The binder covers a mostly helical surface of the target, a FeoC domain-containing HTH-type transcriptional regulator from Pseudomonadota. The surface takes in two helices near the N-terminus, the loop that follows them, and a patch near the C-terminus.

Target: MILSELRNYLQDKRRVTLNDLVLHFHVDANALRGMLGKWISKGKVRISPAGSNCGSSCCKCDPLLTEIYEWVD

Starting antibody Fv: VH: EVQLVQSGAEVKKPGESLKISCKGSGYTFTSHHIGWVRQMPGKGLEWMGIIVPKYGFTRYSPSFQGQVTISADKSITTAYLQWSSLKASDTAMYYCARRGPHTHYTIDYWGQGTLVTVSS VL: DIVMTQTPLSSPVTLGQPASISCRSSQSLVHSEGYSLLSWLQQRPGQPPRLLIYKASNRDSGVPDRFSGSGAGTDFTLKISRVEAEDVGVYYCMQLIKFPYTFGGGTKVEIK

Folding the sequences together gives this model.
Amino acid sequence: MILSELRNYLQDKRRVTLNDLVLHFHVDANALRGMLGKWISKGKVRISPAGSNCGSSCCKCDPLLTEIYEWVD
Amino acid sequence: EVQLVQSGAEVKKPGESLKISCKGSGYTFTSHHIGWVRQMPGKGLEWMGIIVPKYGFTRYSPSFQGQVTISADKSITTAYLQWSSLKASDTAMYYCARRGPHTHYTIDYWGQGTLVTVSS
Amino acid sequence: DIVMTQTPLSSPVTLGQPASISCRSSQSLVHSEGYSLLSWLQQRPGQPPRLLIYKASNRDSGVPDRFSGSGAGTDFTLKISRVEAEDVGVYYCMQLIKFPYTFGGGTKVEIK
């Protein structure tokens, strides 16, 4: 159930930070990483290379804000 | 119209249990998070925790973890805040609050508040 | 936790004059889509909080246009262009970028 809702949400948003997922579902970040990892291994989701866009000066910001996941059609 | 209607004021003694409620209406209850906020007398607002009613997932602010229990019954569109053993320091106004549409990233509706008074 | 600091603590104003409230966050509130996730709330005496502004500058439905929000990142301002008697109360900023959500300490607006 949570996996299908995570899939639907990610399909709808196309591109979200890990923090967006944590705030939407209020599930532990590591649990979400585990769920996403299953789809990454299947080629359904990828980690976006633009994940360091945390503002103007500090690119070593909170990993929740820099880990960006994209749904792959 | 969206409404969050809370249970009435409570006067309790230390050590007693309490469960207060927040009934949502005028929207799809399972599509929105419900949070609880404490306001101690004459003080500001403190976020206590949140529930995702669709799944029953809860998350607590660190200072409230283990101090209260947040729950919901989606069949009657109601969220709850409960204490197993009240302390005098729990005397406060308690609000439930709804997280608004995803695109707004905000809290858009608040209950009327439940005053809890804990004294011997 | 993200610390939210409001100034001033109290803002006595003459009826019809402007009021300005500052809010500063200990961390950036910028979302990946570029919005700053800061809300302004009003709490009139004896009433629950009410949403005024979301995403730093967007007025909620039914909020008069004398209320405006500005700022981004870590520095934010709420302005009331002409204070009316119904504007008396405590105003809070609130960040929604990271859990736990946190509030500023509040600014009391009162008529002098």

Every structure and binding verdict here comes from computation rather than experiment. Numbering is sequential along each chain, and binder residues are marked VH or VL. Each step modifies the parent, the best design so far.

At the start, VH H33, VH I50, VH R59 and VL F99 surround target H26. VH Y55 lies against target I2 and E5, and VH F57 against target I2 and V27. Salt bridges join VH K54, VL E33 and VL K98 to target E5, K13 and D62, respectively.

## Step 1: VH 59, VL 98

With R to M at VH position 59 and K to Y at VL position 98, interaction with the target is predicted to be disfavoured. In the parent, VH R59 rests on target H26 and VL K98 pairs with target D62. The variant cannot be placed reliably. Removing positive charges near an acidic patch may be the cost, though neither substitution is isolated.

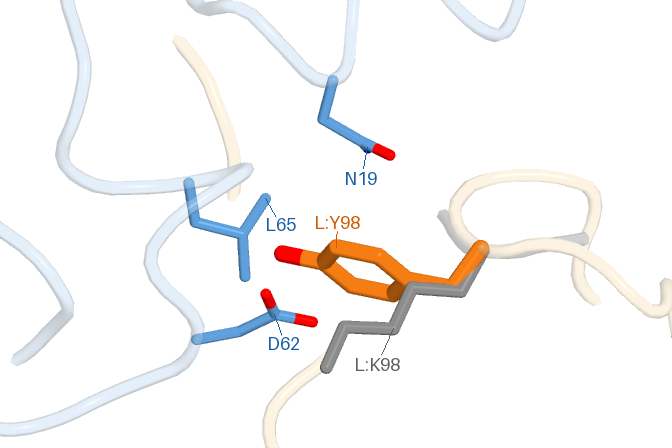
K to Y at VL position 98 beside target N19, D62 and L65, overlaid on the parent's pose, with the old side chain gray, the new one orange and target residues blue. Only one of the repeated predictions is pictured each time, with dashes for its possible hydrogen bonds; the discussion ignores those that don't recur across predictions.

## Step 2: VH 50 and 102

Scored I to Y at VH position 50 with H to W at VH position 102; predicted verdict detrimental. VH I50 sits against target H26, while VH H102 only grazes target H24. No dependable pose emerges with the larger rings, which may crowd these target histidines.

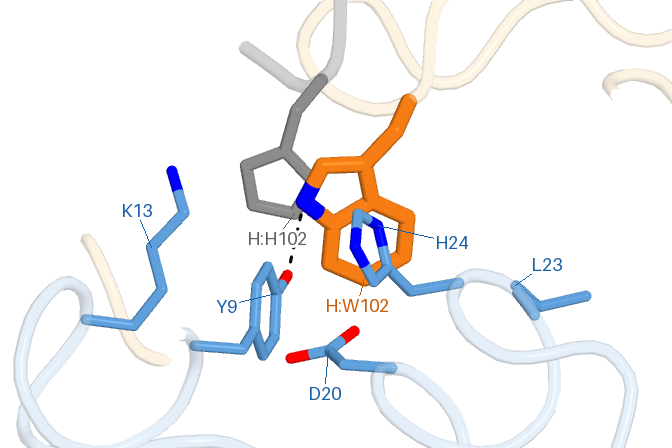
H to W at VH position 102, with target Y9, K13, D20, L23 and H24.

## Step 3: VH 33 and 102, VL 31

The binder takes H to S at VH position 33, H to N at VH position 102 and H to Y at VL position 31. The computed outcome for binding is a decline. The substitutions put at risk VH H33's packing on target H26 and VL H31's hydrogen bond to target D20. The new arrangement is too uncertain to show which matters.

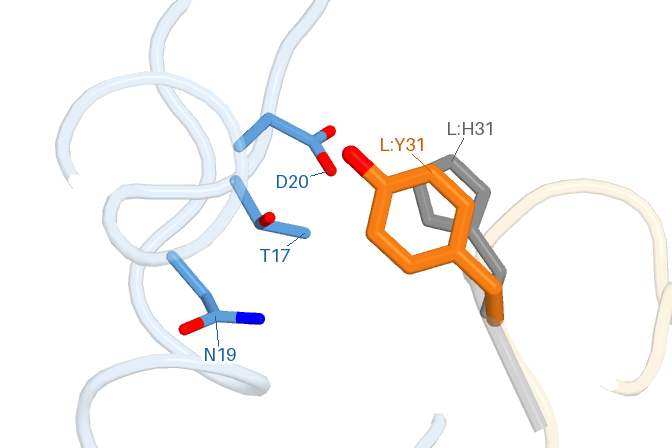
H to Y at VL position 31, overlaid on the parent's pose near target T17, N19 and D20.

## Step 4: VH 57 and 99

As for F to R at VH position 57 and R to A at VH position 99, predicted binding is essentially unaffected. VH R57 still covers target I2 and V27, probably with its aliphatic stem. VH A99 gives up a hydrogen bond to the target L23 backbone, and the salt bridges to target E5 and K13 go too. A new hydrogen bond from VH R59 to target H26 and packing of VH P101 on target H24 may compensate. The parent stays.

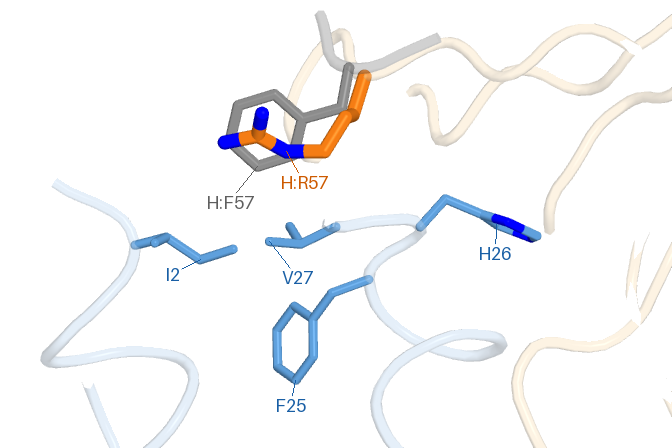
F to R at VH position 57, with target I2, F25, H26 and V27.

## Step 5: VH 105, VL 32

Under Y to N at VH position 105 and S to G at VL position 32, interaction is expected to be disfavoured. VH Y105 only brushes target K13, as VL S32 does target T17 and D20. The variant has no trustworthy pose, and such faint contacts do not explain the loss.

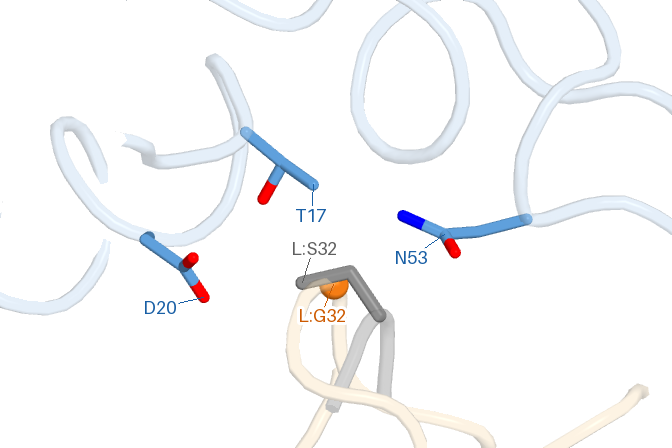
S to G at VL position 32, with target T17, D20 and N53.

## Step 6: VH 33 and 101, VL 98

Scored H to Q at VH position 33, P to L at VH position 101 and K to Y at VL position 98; modelled verdict detrimental. Side chains that meet target H26 and D62 are replaced, and the placement becomes uncertain. VH P101 has no stable contact here, but its ring may shape CDR-H3.

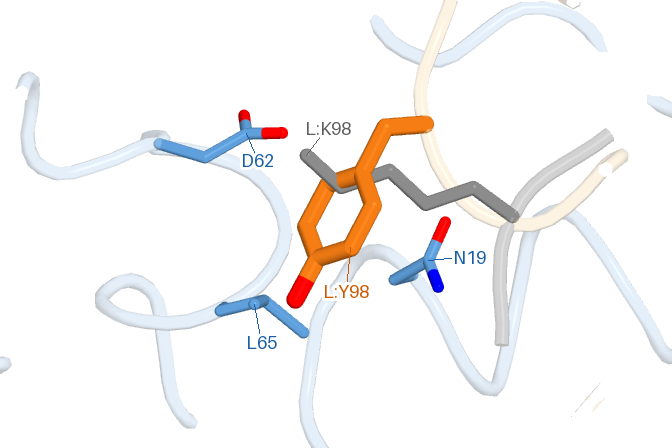
K to Y at VL position 98, with target N19, D62 and L65.

## Step 7: VH 50, VL 31

The substitutions are I to H at VH position 50 and H to N at VL position 31. Predicted binding declines, with no reliable pose to inspect. A polar ring may fit target H26 less well than isoleucine, and the shorter asparagine may miss target D20.

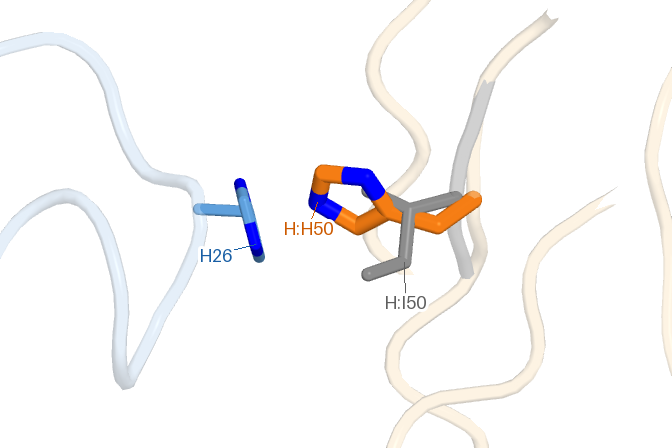
I to H at VH position 50, overlaid on the parent's pose beside target H26.

## Step 8: VH 99, VL 97

On R to I at VH position 99 and I to V at VL position 97, modelled binding suffers. Isoleucine cannot supply VH R99's hydrogen bond to the target L23 backbone, but step 4 tolerates that loss. VL I97 bonds to target N19 through its backbone, which valine retains. With the pose unresolved, the cause is unclear.

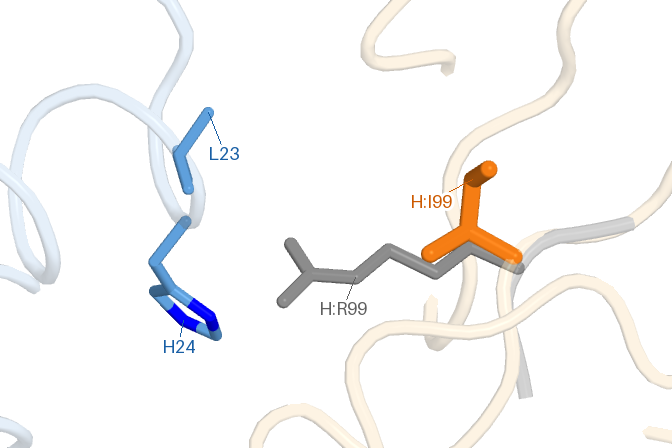
R to I at VH position 99, overlaid on the parent's pose near target L23 and H24.

## Step 9: VH 100, VL 99

With G to I at VH position 100 and F to T at VL position 99, interaction is predicted to be favoured. VH 100 makes no lasting contact either way. VL T99 only skims target V22 and H26, where the phenyl ring pressed on H26. VH Y55 also leaves target I2, and VL E33 loses its salt bridge to target K13. The contacts do not explain the gain, though replacing glycine might stiffen CDR-H3. Both substitutions carry forward.

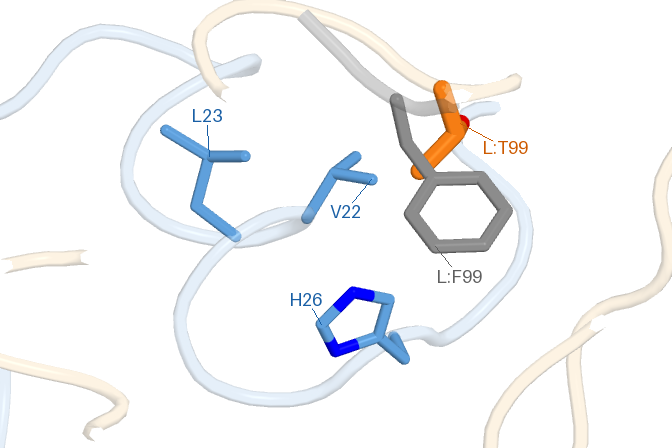
F to T at VL position 99, with target V22, L23 and H26.

## Step 10: VH 52 and 102

Scored V to T at VH position 52 with H to D at VH position 102; predicted verdict beneficial. VH V52 simply rests on target H26. Threonine has a similar shape but adds a hydroxyl, and hydrogen-bonds to target H26 and the target F25 backbone. VH D102 packs against and hydrogen-bonds to target Y9 and H24, where the histidine had no stable contact. VH R59 also reaches target V22. Better pairing of polar groups plausibly helps, and this variant becomes the parent.

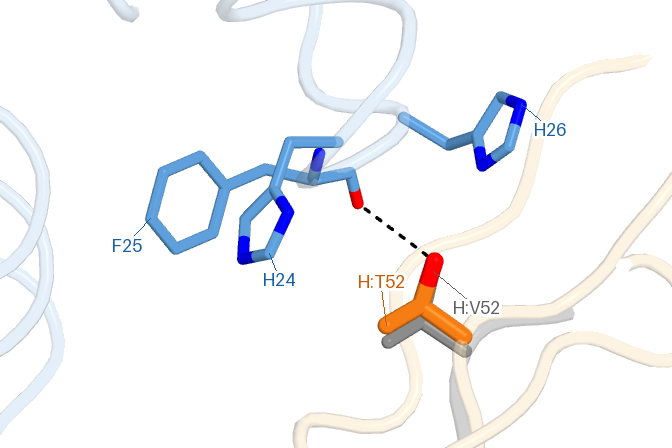
V to T at VH position 52, with target H24, F25 and H26.

## Step 11: VH 55 and 58

The binder takes Y to D at VH position 55 and T to S at VH position 58. The computed outcome for binding is a steep decline. VH Y55 hydrogen-bonds to target E5 and lies against target E5 and F25. Aspartate hardly reaches either and brings a negative charge near the glutamate, making it the likelier cause, since VH 58 grazes target H26 both before and after. VH T52 also trades its bond to target H26 for packing, and a new salt bridge from VH R59 to target D28 fails to compensate.

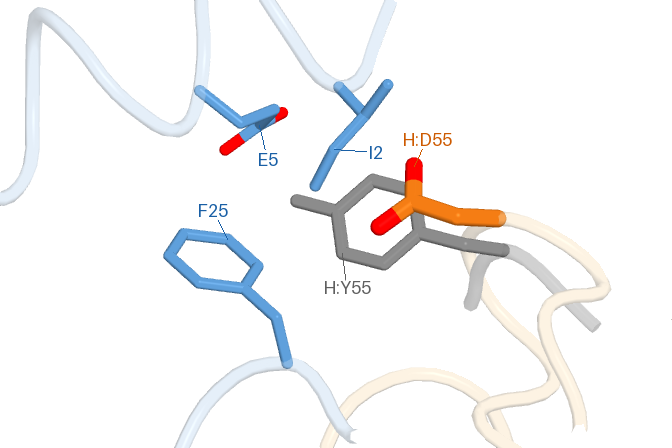
Y to D at VH position 55, with target I2, E5 and F25.

## Step 12: VH 57, VL 98

As for F to Y at VH position 57 and K to Y at VL position 98, predicted binding suffers. VH Y57 keeps the packing on target I2 and V27. VL Y98 spreads over target N19, D62, L64 and L65, but a hydrogen bond replaces the salt bridge to D62. VH T52 loses its bond to target H26, and VH R59 leaves target V22. Broader packing apparently does not repay these losses.

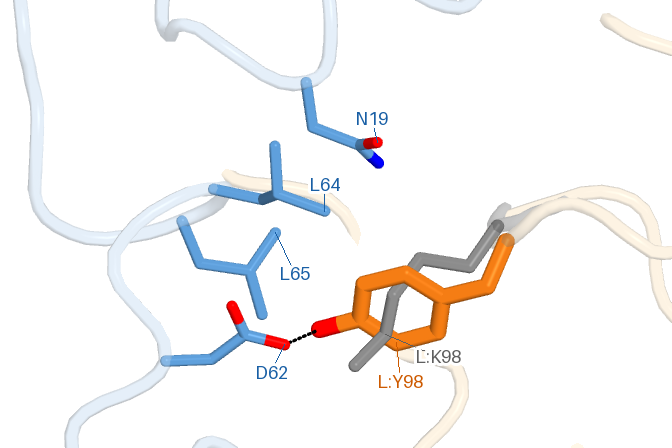
K to Y at VL position 98, with target N19, D62, L64 and L65.

## Step 13: VH 50, VL 32

Under I to H at VH position 50 and S to Y at VL position 32, interaction is expected to be strongly disfavoured. In this parent, VL S32 hydrogen-bonds to target D20, and tyrosine may be too bulky to do so. The isoleucine against target H26 is also gone, and no credible pose remains.

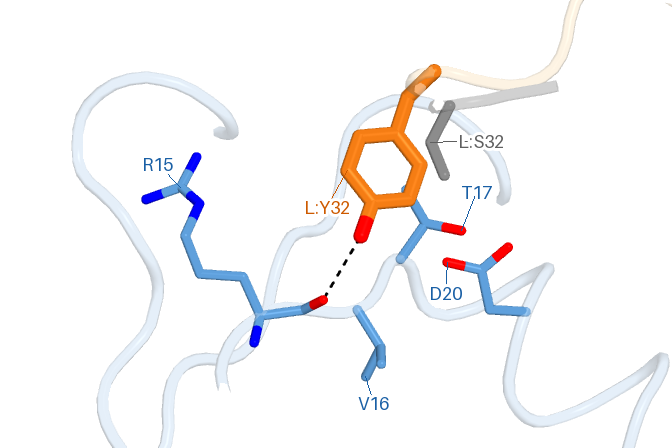
S to Y at VL position 32, with target R15, V16, T17 and D20.

## Step 14: VH 99, VL 96 and 101

Scored R to L at VH position 99, L to N at VL position 96 and Y to P at VL position 101; modelled verdict beneficial. VH L99 drops the bond to the target L23 backbone, and VL P101 drops the tyrosine's contacts with target L23 and H26. VL 96 still just brushes target L23. VH H33 leaves target H26, and VH T52 exchanges its hydrogen bonds for packing on that residue. Meanwhile, VH Y55 gains packing and a hydrogen bond at target H24, so the interface may be settling around that histidine. All three substitutions enter the parent.

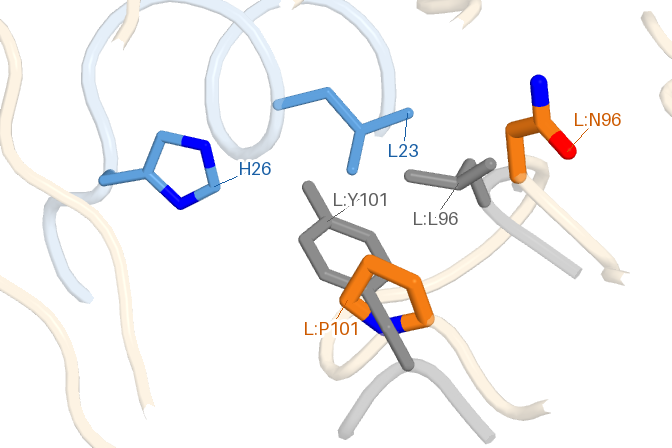
Y to P at VL position 101 and L to N at VL position 96, with target L23 and H26.

## Step 15: VH 53 and 108, VL 99

The substitutions are P to I at VH position 53, D to L at VH position 108 and T to L at VL position 99. Predicted binding falls sharply, and the complex is poorly defined. Neither VH residue has a steady target contact in the parent, and VL T99 only skims target V22, L23 and H26. The contacts offer no explanation, though altered loop shape is possible.

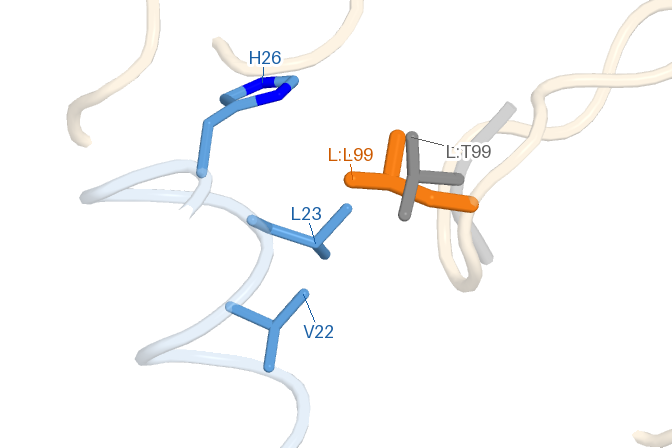
T to L at VL position 99, with target V22, L23 and H26.

## Step 16: VH 55, VL 31

On Y to K at VH position 55 and H to F at VL position 31, modelled binding suffers badly. Lysine could complement target E5, but lacks the ring that spans target E5, H24 and F25. Phenylalanine cannot make VL H31's hydrogen bond to target D20. Without a reliable pose, either loss could be responsible.

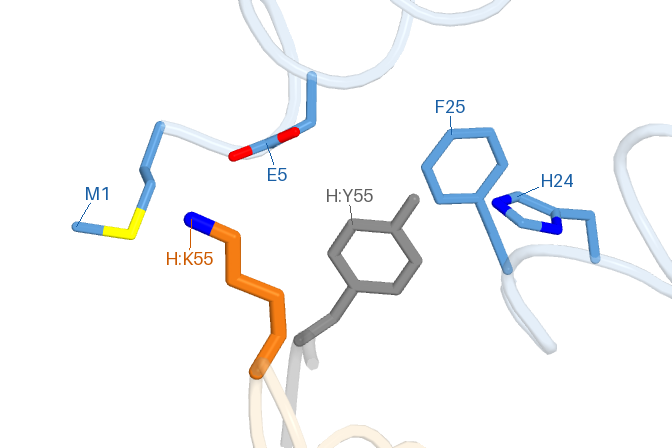
Y to K at VH position 55, overlaid on the parent's pose near target M1, E5, H24 and F25.

## Step 17: VH 101 and 102

With P to I at VH position 101 and D to T at VH position 102, interaction is predicted to be strongly disfavoured. VH P101 now rests on target H24 and bonds to it through the backbone, while VH D102 forms a salt bridge with target K13. The variant's placement is uncertain, plausibly because it loses both rigidity and charge.

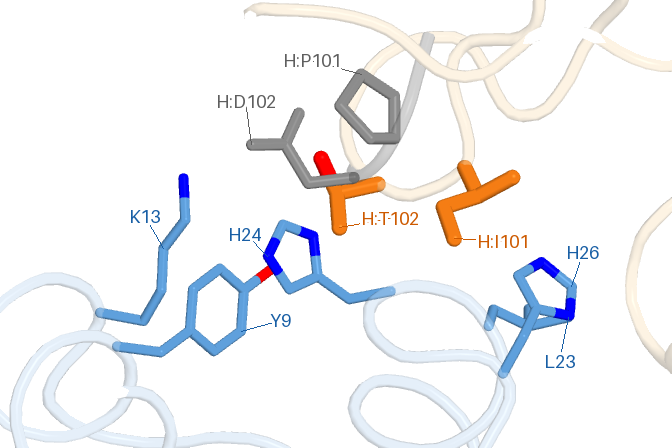
P to I at VH position 101 and D to T at VH position 102, overlaid on the parent's pose near target Y9, K13 and H24.

## Step 18: VH 57 and 101, VL 99

Scored F to R at VH position 57, P to L at VH position 101 and T to Y at VL position 99; predicted verdict severely detrimental. No dependable pose results. Arginine keeps the contacts with target I2 and V27 in step 4, so suspicion leans toward losing the proline on target H24 or adding bulk near target H26.

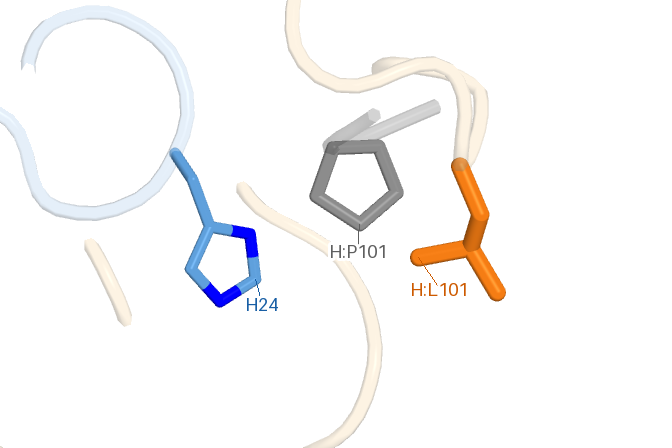
P to L at VH position 101, overlaid on the parent's pose beside target H24.

## The resulting design

The best design is the step 14 variant: VH: EVQLVQSGAEVKKPGESLKISCKGSGYTFTSHHIGWVRQMPGKGLEWMGIITPKYGFTRYSPSFQGQVTISADKSITTAYLQWSSLKASDTAMYYCARLIPDTHYTIDYWGQGTLVTVSS VL: DIVMTQTPLSSPVTLGQPASISCRSSQSLVHSEGYSLLSWLQQRPGQPPRLLIYKASNRDSGVPDRFSGSGAGTDFTLKISRVEAEDVGVYYCMQNIKTPPTFGGGTKVEIK

It carries VH T52, L99, I100 and D102, with VL N96, T99 and P101. Its predicted binding is far better than the start's, and the modelled interface is moderately confident.

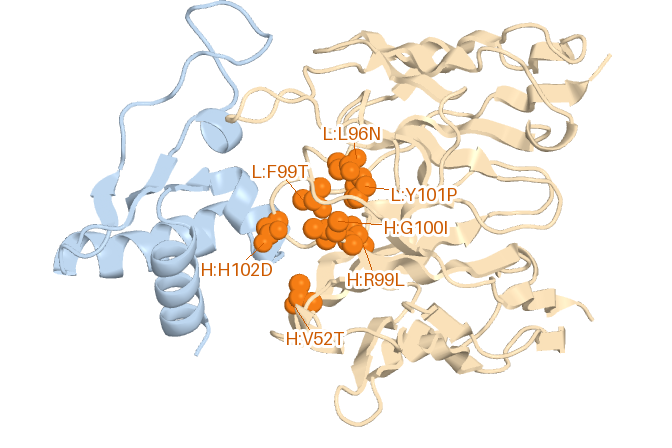
The final complex, with the target pale blue, the binder pale orange and side chains that differ from the start as orange spheres.

Every step combines substitutions, so preferences at single positions are inferences. The predictions favour close packing around target H24 to V27: aliphatic VH I50 and small, polar VH T52 on target H26, VH H33 and rigid VH P101 on target H24, and aromatic VH Y55 across target E5, H24 and F25. VH F57 covers target I2 and V27.

Around this centre they favour complementary polar groups: acidic VH D102 for target K13, basic VH R59 and VL K98 for target D28 and D62, and hydrogen bonds from VL H31 and VH Y105 to target D20. They weigh against polar rings at VH 50, charges at VH 55, tyrosine at VL 98, bulk at VL 99, and replacing VH P101 or VL H31.